The target is the archaeal large ribosomal subunit protein eL30.

Target sequence: MPKAKVRIEDELKILVNTGKVILGAKRTLHMLKLGKLKMVIVAKNCPSPYYEDIIETCEIANVPYIIYSGSGKALGFACKRPHVISALGIIDFGSSRLDTFIERKQEKGAE

Starting binder: MSITERLIAYAEKQVEIFEAYGEEEALEDAADGKKLIEAIKKEGKVEKLQAVIDEQVREYGADLIFAVMDEFRELLNQ

Modelled complex:
Amino acid sequence: MPKAKVRIEDELKILVNTGKVILGAKRTLHMLKLGKLKMVIVAKNCPSPYYEDIIETCEIANVPYIIYSGSGKALGFACKRPHVISALGIIDFGSSRLDTFIERKQEKGAE
Amino acid sequence: MSITERLIAYAEKQVEIFEAYGEEEALEDAADGKKLIEAIKKEGKVEKLQAVIDEQVREYGADLIFAVMDEFRELLNQ
């Protein structure tokens, strides 16, 4: 059986089905400031001032984050939503492997 | 149709999409979208719509409002 690479979109589907998330830039920023999020995913085109505020708050609070390379529309589709998602906050990863994306991002070099 | 009328139609379609999905967060966004639509209708003038939308983005931060903002930018570039 060939080894498949982990795709963020596949893990987002698992996350929304088995985990617990907060959707939307303002709600994500609020919960982030309360220290209730384990990780944040923010779309590249999330509007100011929420894009900058979310990233700055993640860095100050040492909360891992991913800048999703697609638009909020693409992020919504990956989460199986018919609407835009500009940012999401993860409370519980569920069965997803999104927690591994952070630890492997800078040290990944071998397979 | 004018830019304002096209934007309102787009926003109304977005409200329908969010309401049809029906989860609590989507319904909250739809409610914020309805307030945005009311604000756009009250203003009416294209040259002032950017300020109206910017205020609603800051106040609500809802994904529906961000989608409407993106559509406005597209309409202005036509």

All structures and changes in binding described here were predicted by a computational model, and none was measured.

## Variant 1: Q56→F and E71→K

Binder residues Q56, in helix 3, and E71, in helix 4, made no consistent contact with the target. Swapping them gave a large gain in predicted affinity, and this variant became the current lead.

Neither F56 nor K71 settled against the target, and binder F66 lost its contact with target Y50. The contacts did not explain the gain, and neither swap could be credited alone.

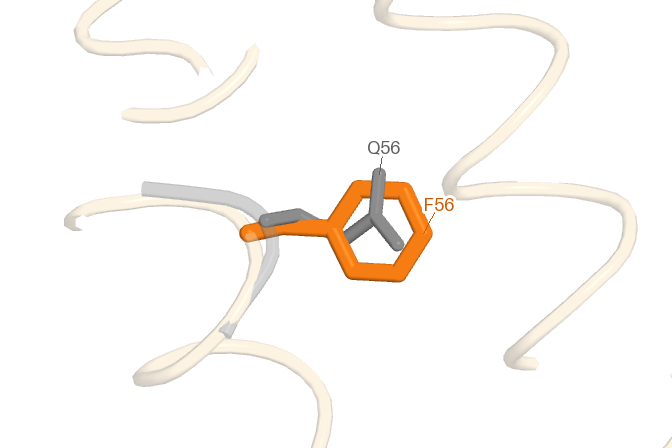
Q56→F, with no target residue near enough to draw; close-ups show old side chains in gray, new ones in orange and target residues in blue. Here and below, any dashes link polar atoms that lie close in one sampled model; a bond that most other predictions lack is treated as absent in the text.

## Variant 2: V57→A and F66→L

Binder V57, in helix 3, grazed target P47, S48 and Y50, while F66, in helix 4, rested against target A25, P47 and S86. Adding these swaps to the current lead was expected to make binding much weaker.

A57 formed a backbone hydrogen bond to Y50, and L66 touched P47 and Y50 but left A25 and S86. Binder I17 and D63 gained contacts, but E25 lost target L23 and G61 lost its backbone bond to target K26. Leucine probably could not reproduce the broad, flat fit of the phenyl ring.

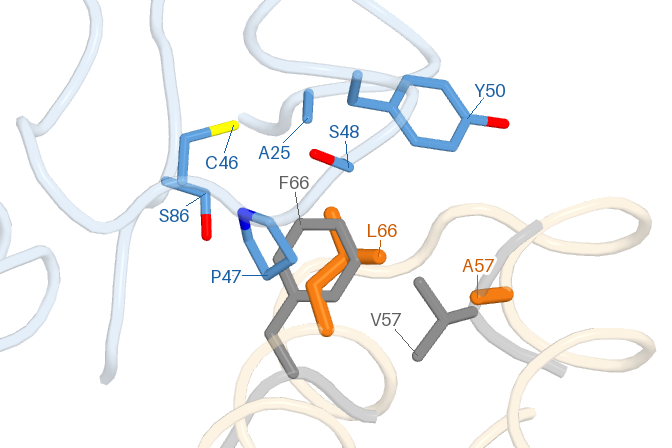
F66→L and V57→A, with target A25, P47, S48, Y50 and S86.

## Variant 3: A26→Y and Y60→S

Binder A26, in helix 2, lay just within reach of target H83, and Y60, in helix 3, brushed target K26 and Y50. Set against the current lead, the variant was far inferior in modelled binding.

Y26 leaned on H83 and hydrogen-bonded to it and to target R81, while S60 made a backbone bond to K26. However, binder Y21 lost its hydrogen bond to R81, E23 its salt bridge there, and E25 its bond to target L23. The bulky tyrosine may have displaced better partners for R81.

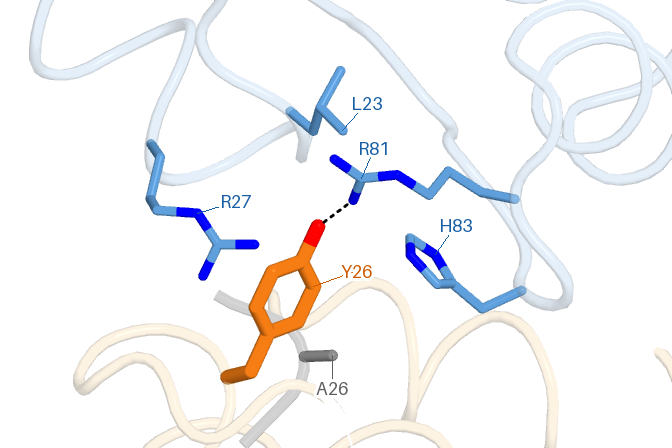
A26→Y, with target L23, R27, R81 and H83.

## Variant 4: E59→R and D63→S

Binder E59, in helix 3, bonded through its backbone to target K26. D63, in helix 4, lay along target V84, I85 and S86, hydrogen-bonding to both the backbone and side chain of S86. The pair brought a loss in predicted affinity.

R59 kept the backbone bond, whereas S63 retained only V84 and the bond to the S86 backbone. Serine probably lacked the reach of a carboxylate, and an arginine near K26 may have added repulsion.

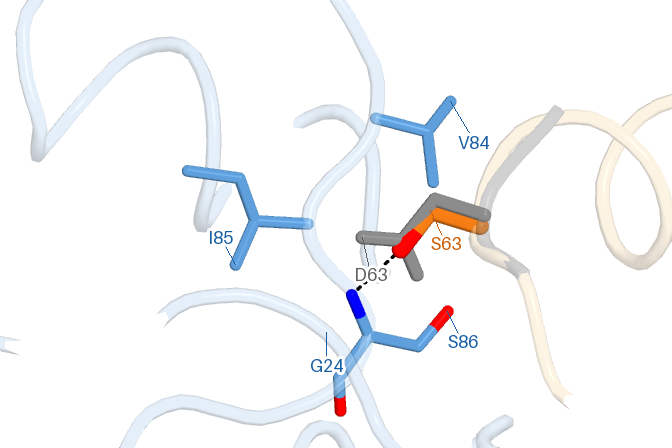
D63→S, with target G24, V84, I85 and S86.

## Variant 5: G61→F and F66→W

Binder G61, in the loop before helix 4, shared a backbone-to-backbone hydrogen bond with target K26, and F66 sat against target A25, P47 and S86. With both swaps, binding was expected to be much weaker.

The binder could not be placed reliably, so its new contacts were unknown. Glycine permits turns that other residues strain to make, and tryptophan needs more room than phenylalanine, so either swap could have spoiled the fit.

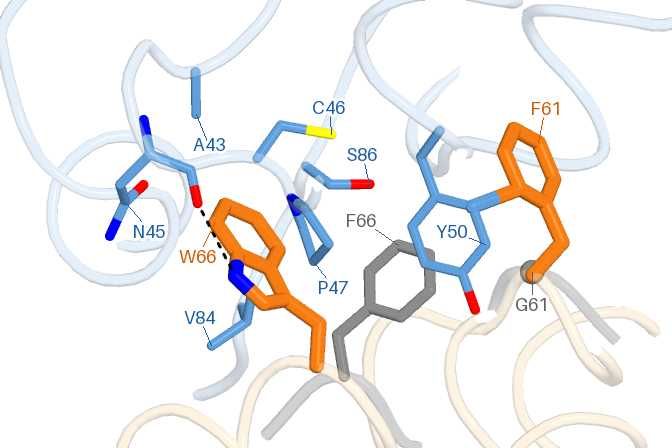
F66→W and G61→F, with target N45, P47, Y50, V84 and S86.

## Variant 6: Y21→F and D63→G

Binder Y21, in helix 1, hydrogen-bonded to target R81 and lay against R81, P82 and H83. D63 held the target's V84–S86 stretch. In modelled binding, the variant fell short of the current lead.

F21 preserved the ring's packing but had no hydroxyl to offer R81, and G63 only skimmed V84. Both swaps removed hydrogen bonding, which probably accounted for the decline, though their shares could not be separated.

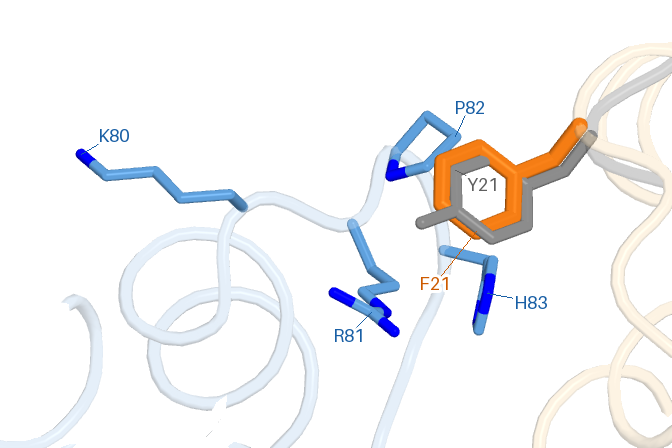
Y21→F, with target K80, R81, P82 and H83.

## Variant 7: F66→Y and D70→A

In the binder's helix 4, F66 covered target A25, P47 and S86, and D70 made glancing contact with target N45. The result was a large loss in predicted affinity.

No trustworthy arrangement of the complex emerged. A tyrosine hydroxyl adds length and polarity, which this site may accommodate poorly, but removing D70 could also have contributed.

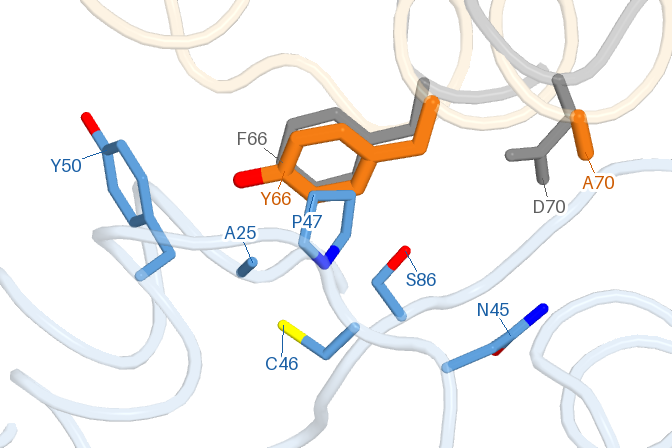
F66→Y and D70→A, with target A25, N45, P47, Y50 and S86.

## Variant 8: R58→I and F66→V

Binder R58, in helix 3, made a backbone hydrogen bond to target Y50, while F66 spanned target A25, P47 and S86. Introducing these swaps was expected to weaken binding.

I58 kept the bond, which needed no particular side chain. V66 reached only P47, against which binder V57 now also settled. The lost coverage of A25 and S86 was the likeliest cost, although the contacts did not show why the decline was milder than in variant 2.

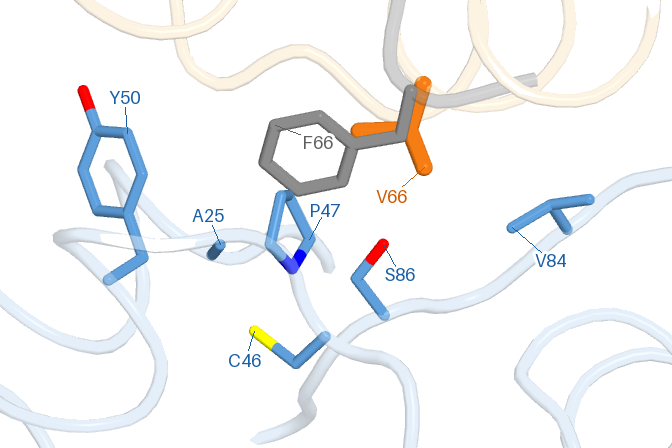
F66→V, with target A25, P47, Y50, V84 and S86.

## Variant 9: E59→D and D63→T

Binder E59 supplied a backbone bond to target K26, and D63 lay against target V84 and I85 while bonding to S86. Compared with the current lead, the variant's computed binding was far poorer.

Its position on the target was too uncertain to read contacts from. Threonine's branched side chain may have been a poor substitute for the carboxylate beside S86, and both new residues tend to support helices less well than glutamate does.

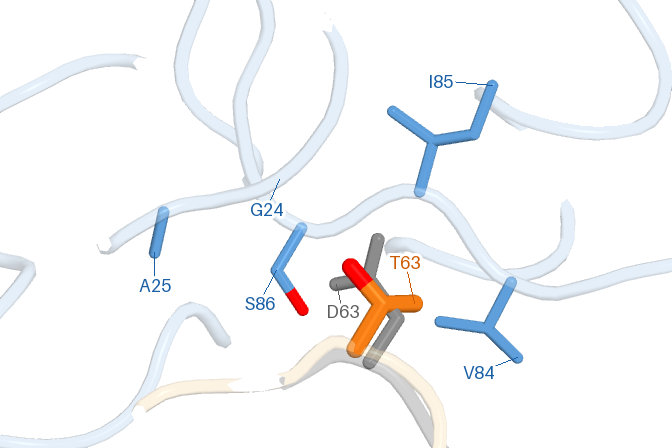
D63→T, with target G24, A25, V84, I85 and S86.

## Variant 10: E23→D and L76→K

Binder E23, in the loop after helix 1, formed a salt bridge with target R81. L76, near the end of helix 4, had no lasting target contact. Together the swaps gave a gain in predicted affinity, and this variant replaced the current lead.

D23 kept the salt bridge, K76 stayed clear of the target, and binder Y21 lost contact with target H83. The shorter acid may have held R81 with less flexibility, or lysine may have suited the helix end, but the contacts established neither explanation.

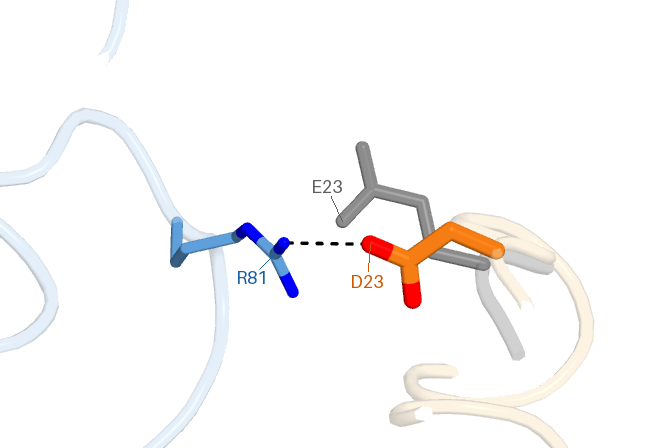
E23→D, with target R81.

## Variant 11: F18→W and Y60→F

Binder F18, in helix 1, pressed against target H83, and Y60 lightly touched target K26 and Y50. Adding these swaps was expected to loosen binding.

W18 still met H83, and F60 made the same slight contacts as tyrosine. The larger ring at 18 found no new partner, but the contacts offered no clear reason for the decline.

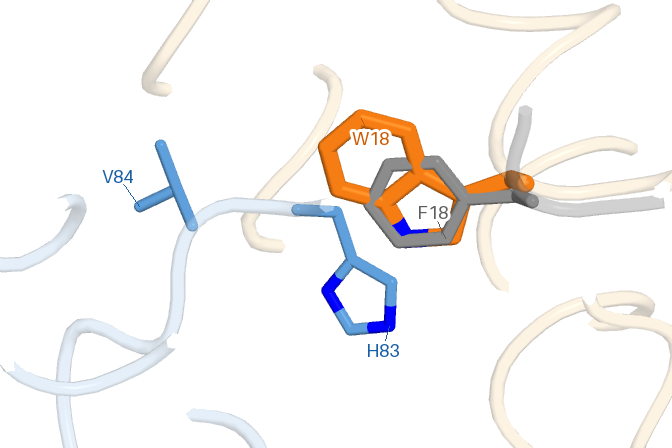
F18→W, with target H83 and V84.

## Variant 12: D63→A and F66→L

Binder D63 touched target V84 and I85 and bonded to S86, while F66 lay on target A25, P47 and S86. Modelled binding was far inferior to that of the current lead.

The model found no dependable placement. Alanine offers no side-chain hydrogen bond and leucine no aromatic face, so the pair probably weakened the polar and nonpolar holds around S86 at once.

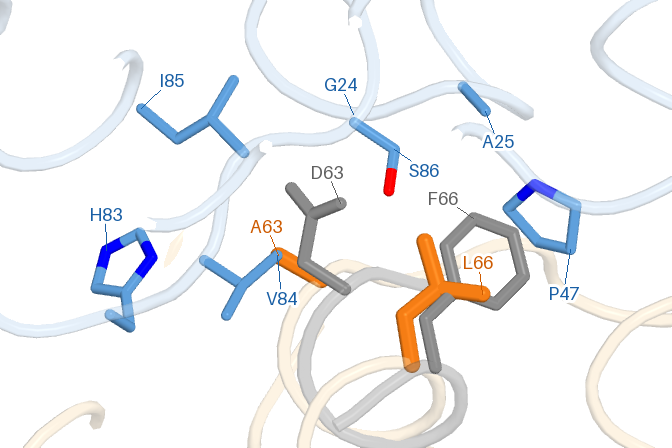
F66→L and D63→A, with target A25, P47, V84, I85 and S86.

## Variant 13: Y21→F and Y60→R

Binder Y21 rested on target R81 and P82 and hydrogen-bonded to R81, while Y60 sat at the fringe of target K26 and Y50. The variant showed a loss in predicted affinity.

F21 kept the packing without the hydrogen bond, and R60 remained peripheral. As in variant 6, the result suggested that the Y21 hydroxyl was useful, though a positive charge near K26 might also have hurt.

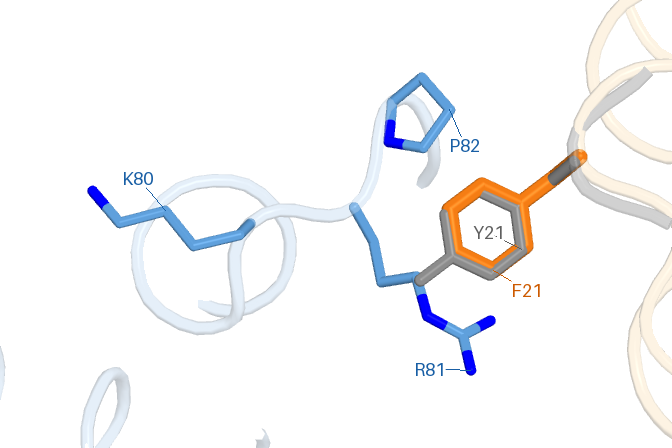
Y21→F, with target K80, R81 and P82.

## Variant 14: F18→L and F66→L

Binder F18 contacted target H83, and F66 contacted target A25, P47 and S86. Putting leucine at both positions was expected to weaken binding greatly.

L18 stayed on H83, but L66 again traded A25 and S86 for Y50. Binder V57, Y60 and D63 picked up contacts, while E25 lost target L23 and R58 its bond to Y50. The resemblance to variant 2 suggested that leucine at 66 shifted the binder's seating.

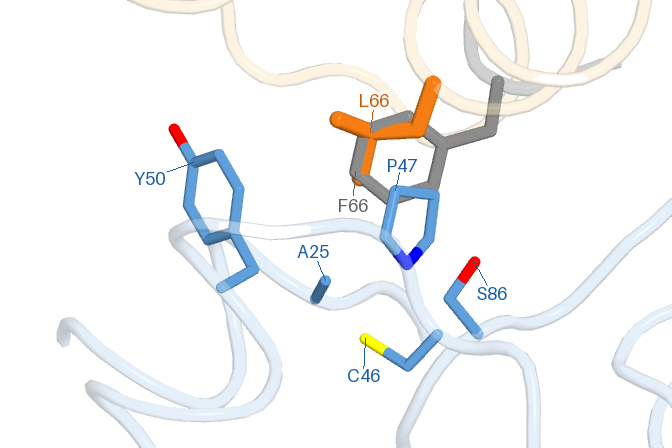
F66→L, with target A25, C46, P47, Y50 and S86.

## Variant 15: E28→R and Y60→H

Binder E28, in helix 2, formed a salt bridge with target R27, and Y60 grazed target K26 and Y50. Measured against the current lead by computation, the variant bound far less well.

R28 put a positive charge beside R27, H60 only brushed K26, and binder E25 lost its hold on target L23. Turning attraction into repulsion probably unsettled this acidic face of helix 2.

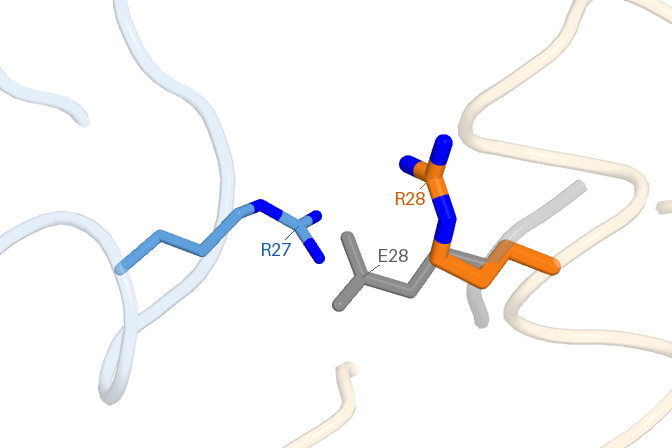
E28→R, with target R27.

## Variant 16: E28→K and Y60→H

Here lysine replaced binder E28, the salt-bridge partner of target R27, again with histidine replacing Y60 at the edge of target K26 and Y50. This produced a large loss in predicted affinity.

K28 hardly reached R27, and H60 kept both marginal contacts. The missing salt bridge was a plausible cause common to variants 15 and 16, but they also shared Y60→H, so its role remained open.

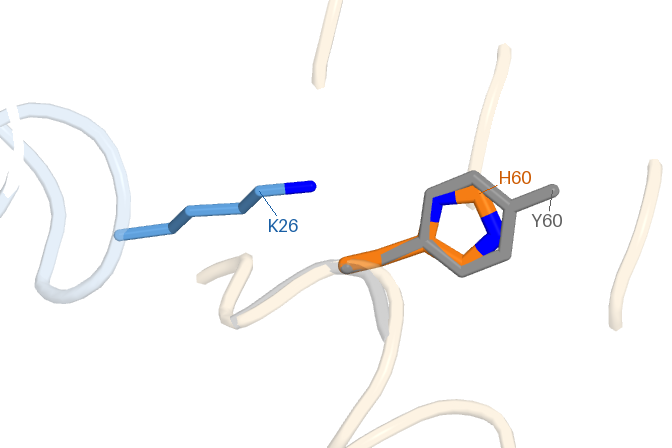
Y60→H, with target K26.

## Variant 17: F18→N and F66→Y

Binder F18 lay against target H83, and F66 against target A25, P47 and S86. With these more polar replacements, binding was expected to be much weaker.

N18 still touched H83, while Y66 met A25, P47 and Y50 but left S86. Binder D63 gained a bond to the A25 backbone, but R58 and G61 lost their backbone bonds to target Y50 and K26. As in variant 7, the added hydroxyl may have disturbed the fit, and asparagine offered H83 less surface.

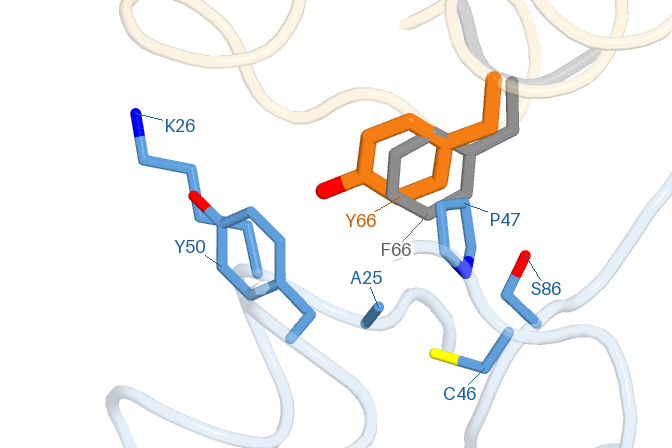
F66→Y, with target A25, K26, P47, Y50 and S86.

## Variant 18: E28→F and E59→Y

Binder E28 paired with target R27, and E59 bonded through its backbone to target K26. The variant's modelled binding was far below that of the current lead.

F28 made no persistent contact, while Y59 preserved the backbone bond. A neutral residue at 28 thus also accompanied a large decline, suggesting that the salt bridge itself mattered, although removing a second acid near this basic patch may have contributed.

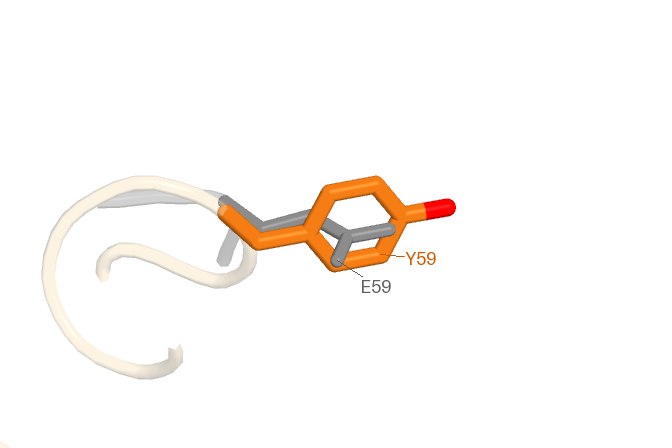
E59→Y, with no target residue near enough to draw.

## The resulting design and what eL30 wants

The best design was variant 10, carrying Q56→F, E71→K, E23→D and L76→K. Its predicted binding was far better than that of the starting binder, and its interface was modelled with confidence.

Final binder: MSITERLIAYAEKQVEIFEAYGDEEALEDAADGKKLIEAIKKEGKVEKLQAVIDEFVREYGADLIFAVMDKFRELKNQ

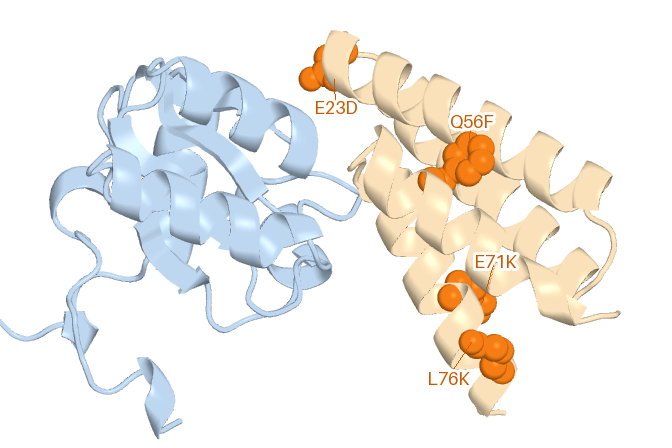
The final complex, with the target in pale blue, the binder in pale orange and side chains that differ from the start as orange spheres.

Both predicted gains preserved the main interface side chains, and three of the four retained swaps had no regular target contact. Because swaps always came in pairs, the preferences at individual positions remain inferences.

The predictions favored phenylalanine at binder 66, covering target A25, P47 and S86, with M69 also on P47. Every variant with leucine, valine, tyrosine or tryptophan at 66 fared worse. They likewise favored aspartate at binder 63, bonded to target S86, over serine, glycine, threonine or alanine.

The target's arginines called for acidic and hydrogen-bonding partners: binder E25, E28 and D29 around R27, and D23 and the Y21 hydroxyl at R81. Beside them, binder I17 and F18 supplied nonpolar cover for target P82 and H83. Backbone bonds from binder 58, 59 and 61 held target Y50 and K26, and the predictions supported leaving that turn, including Y60 and G61, intact. Overall, they argued against positive or aromatic residues at binder 28, bulk at 26 that could displace the partners of R81, and any trade of these established contacts for new ones nearby.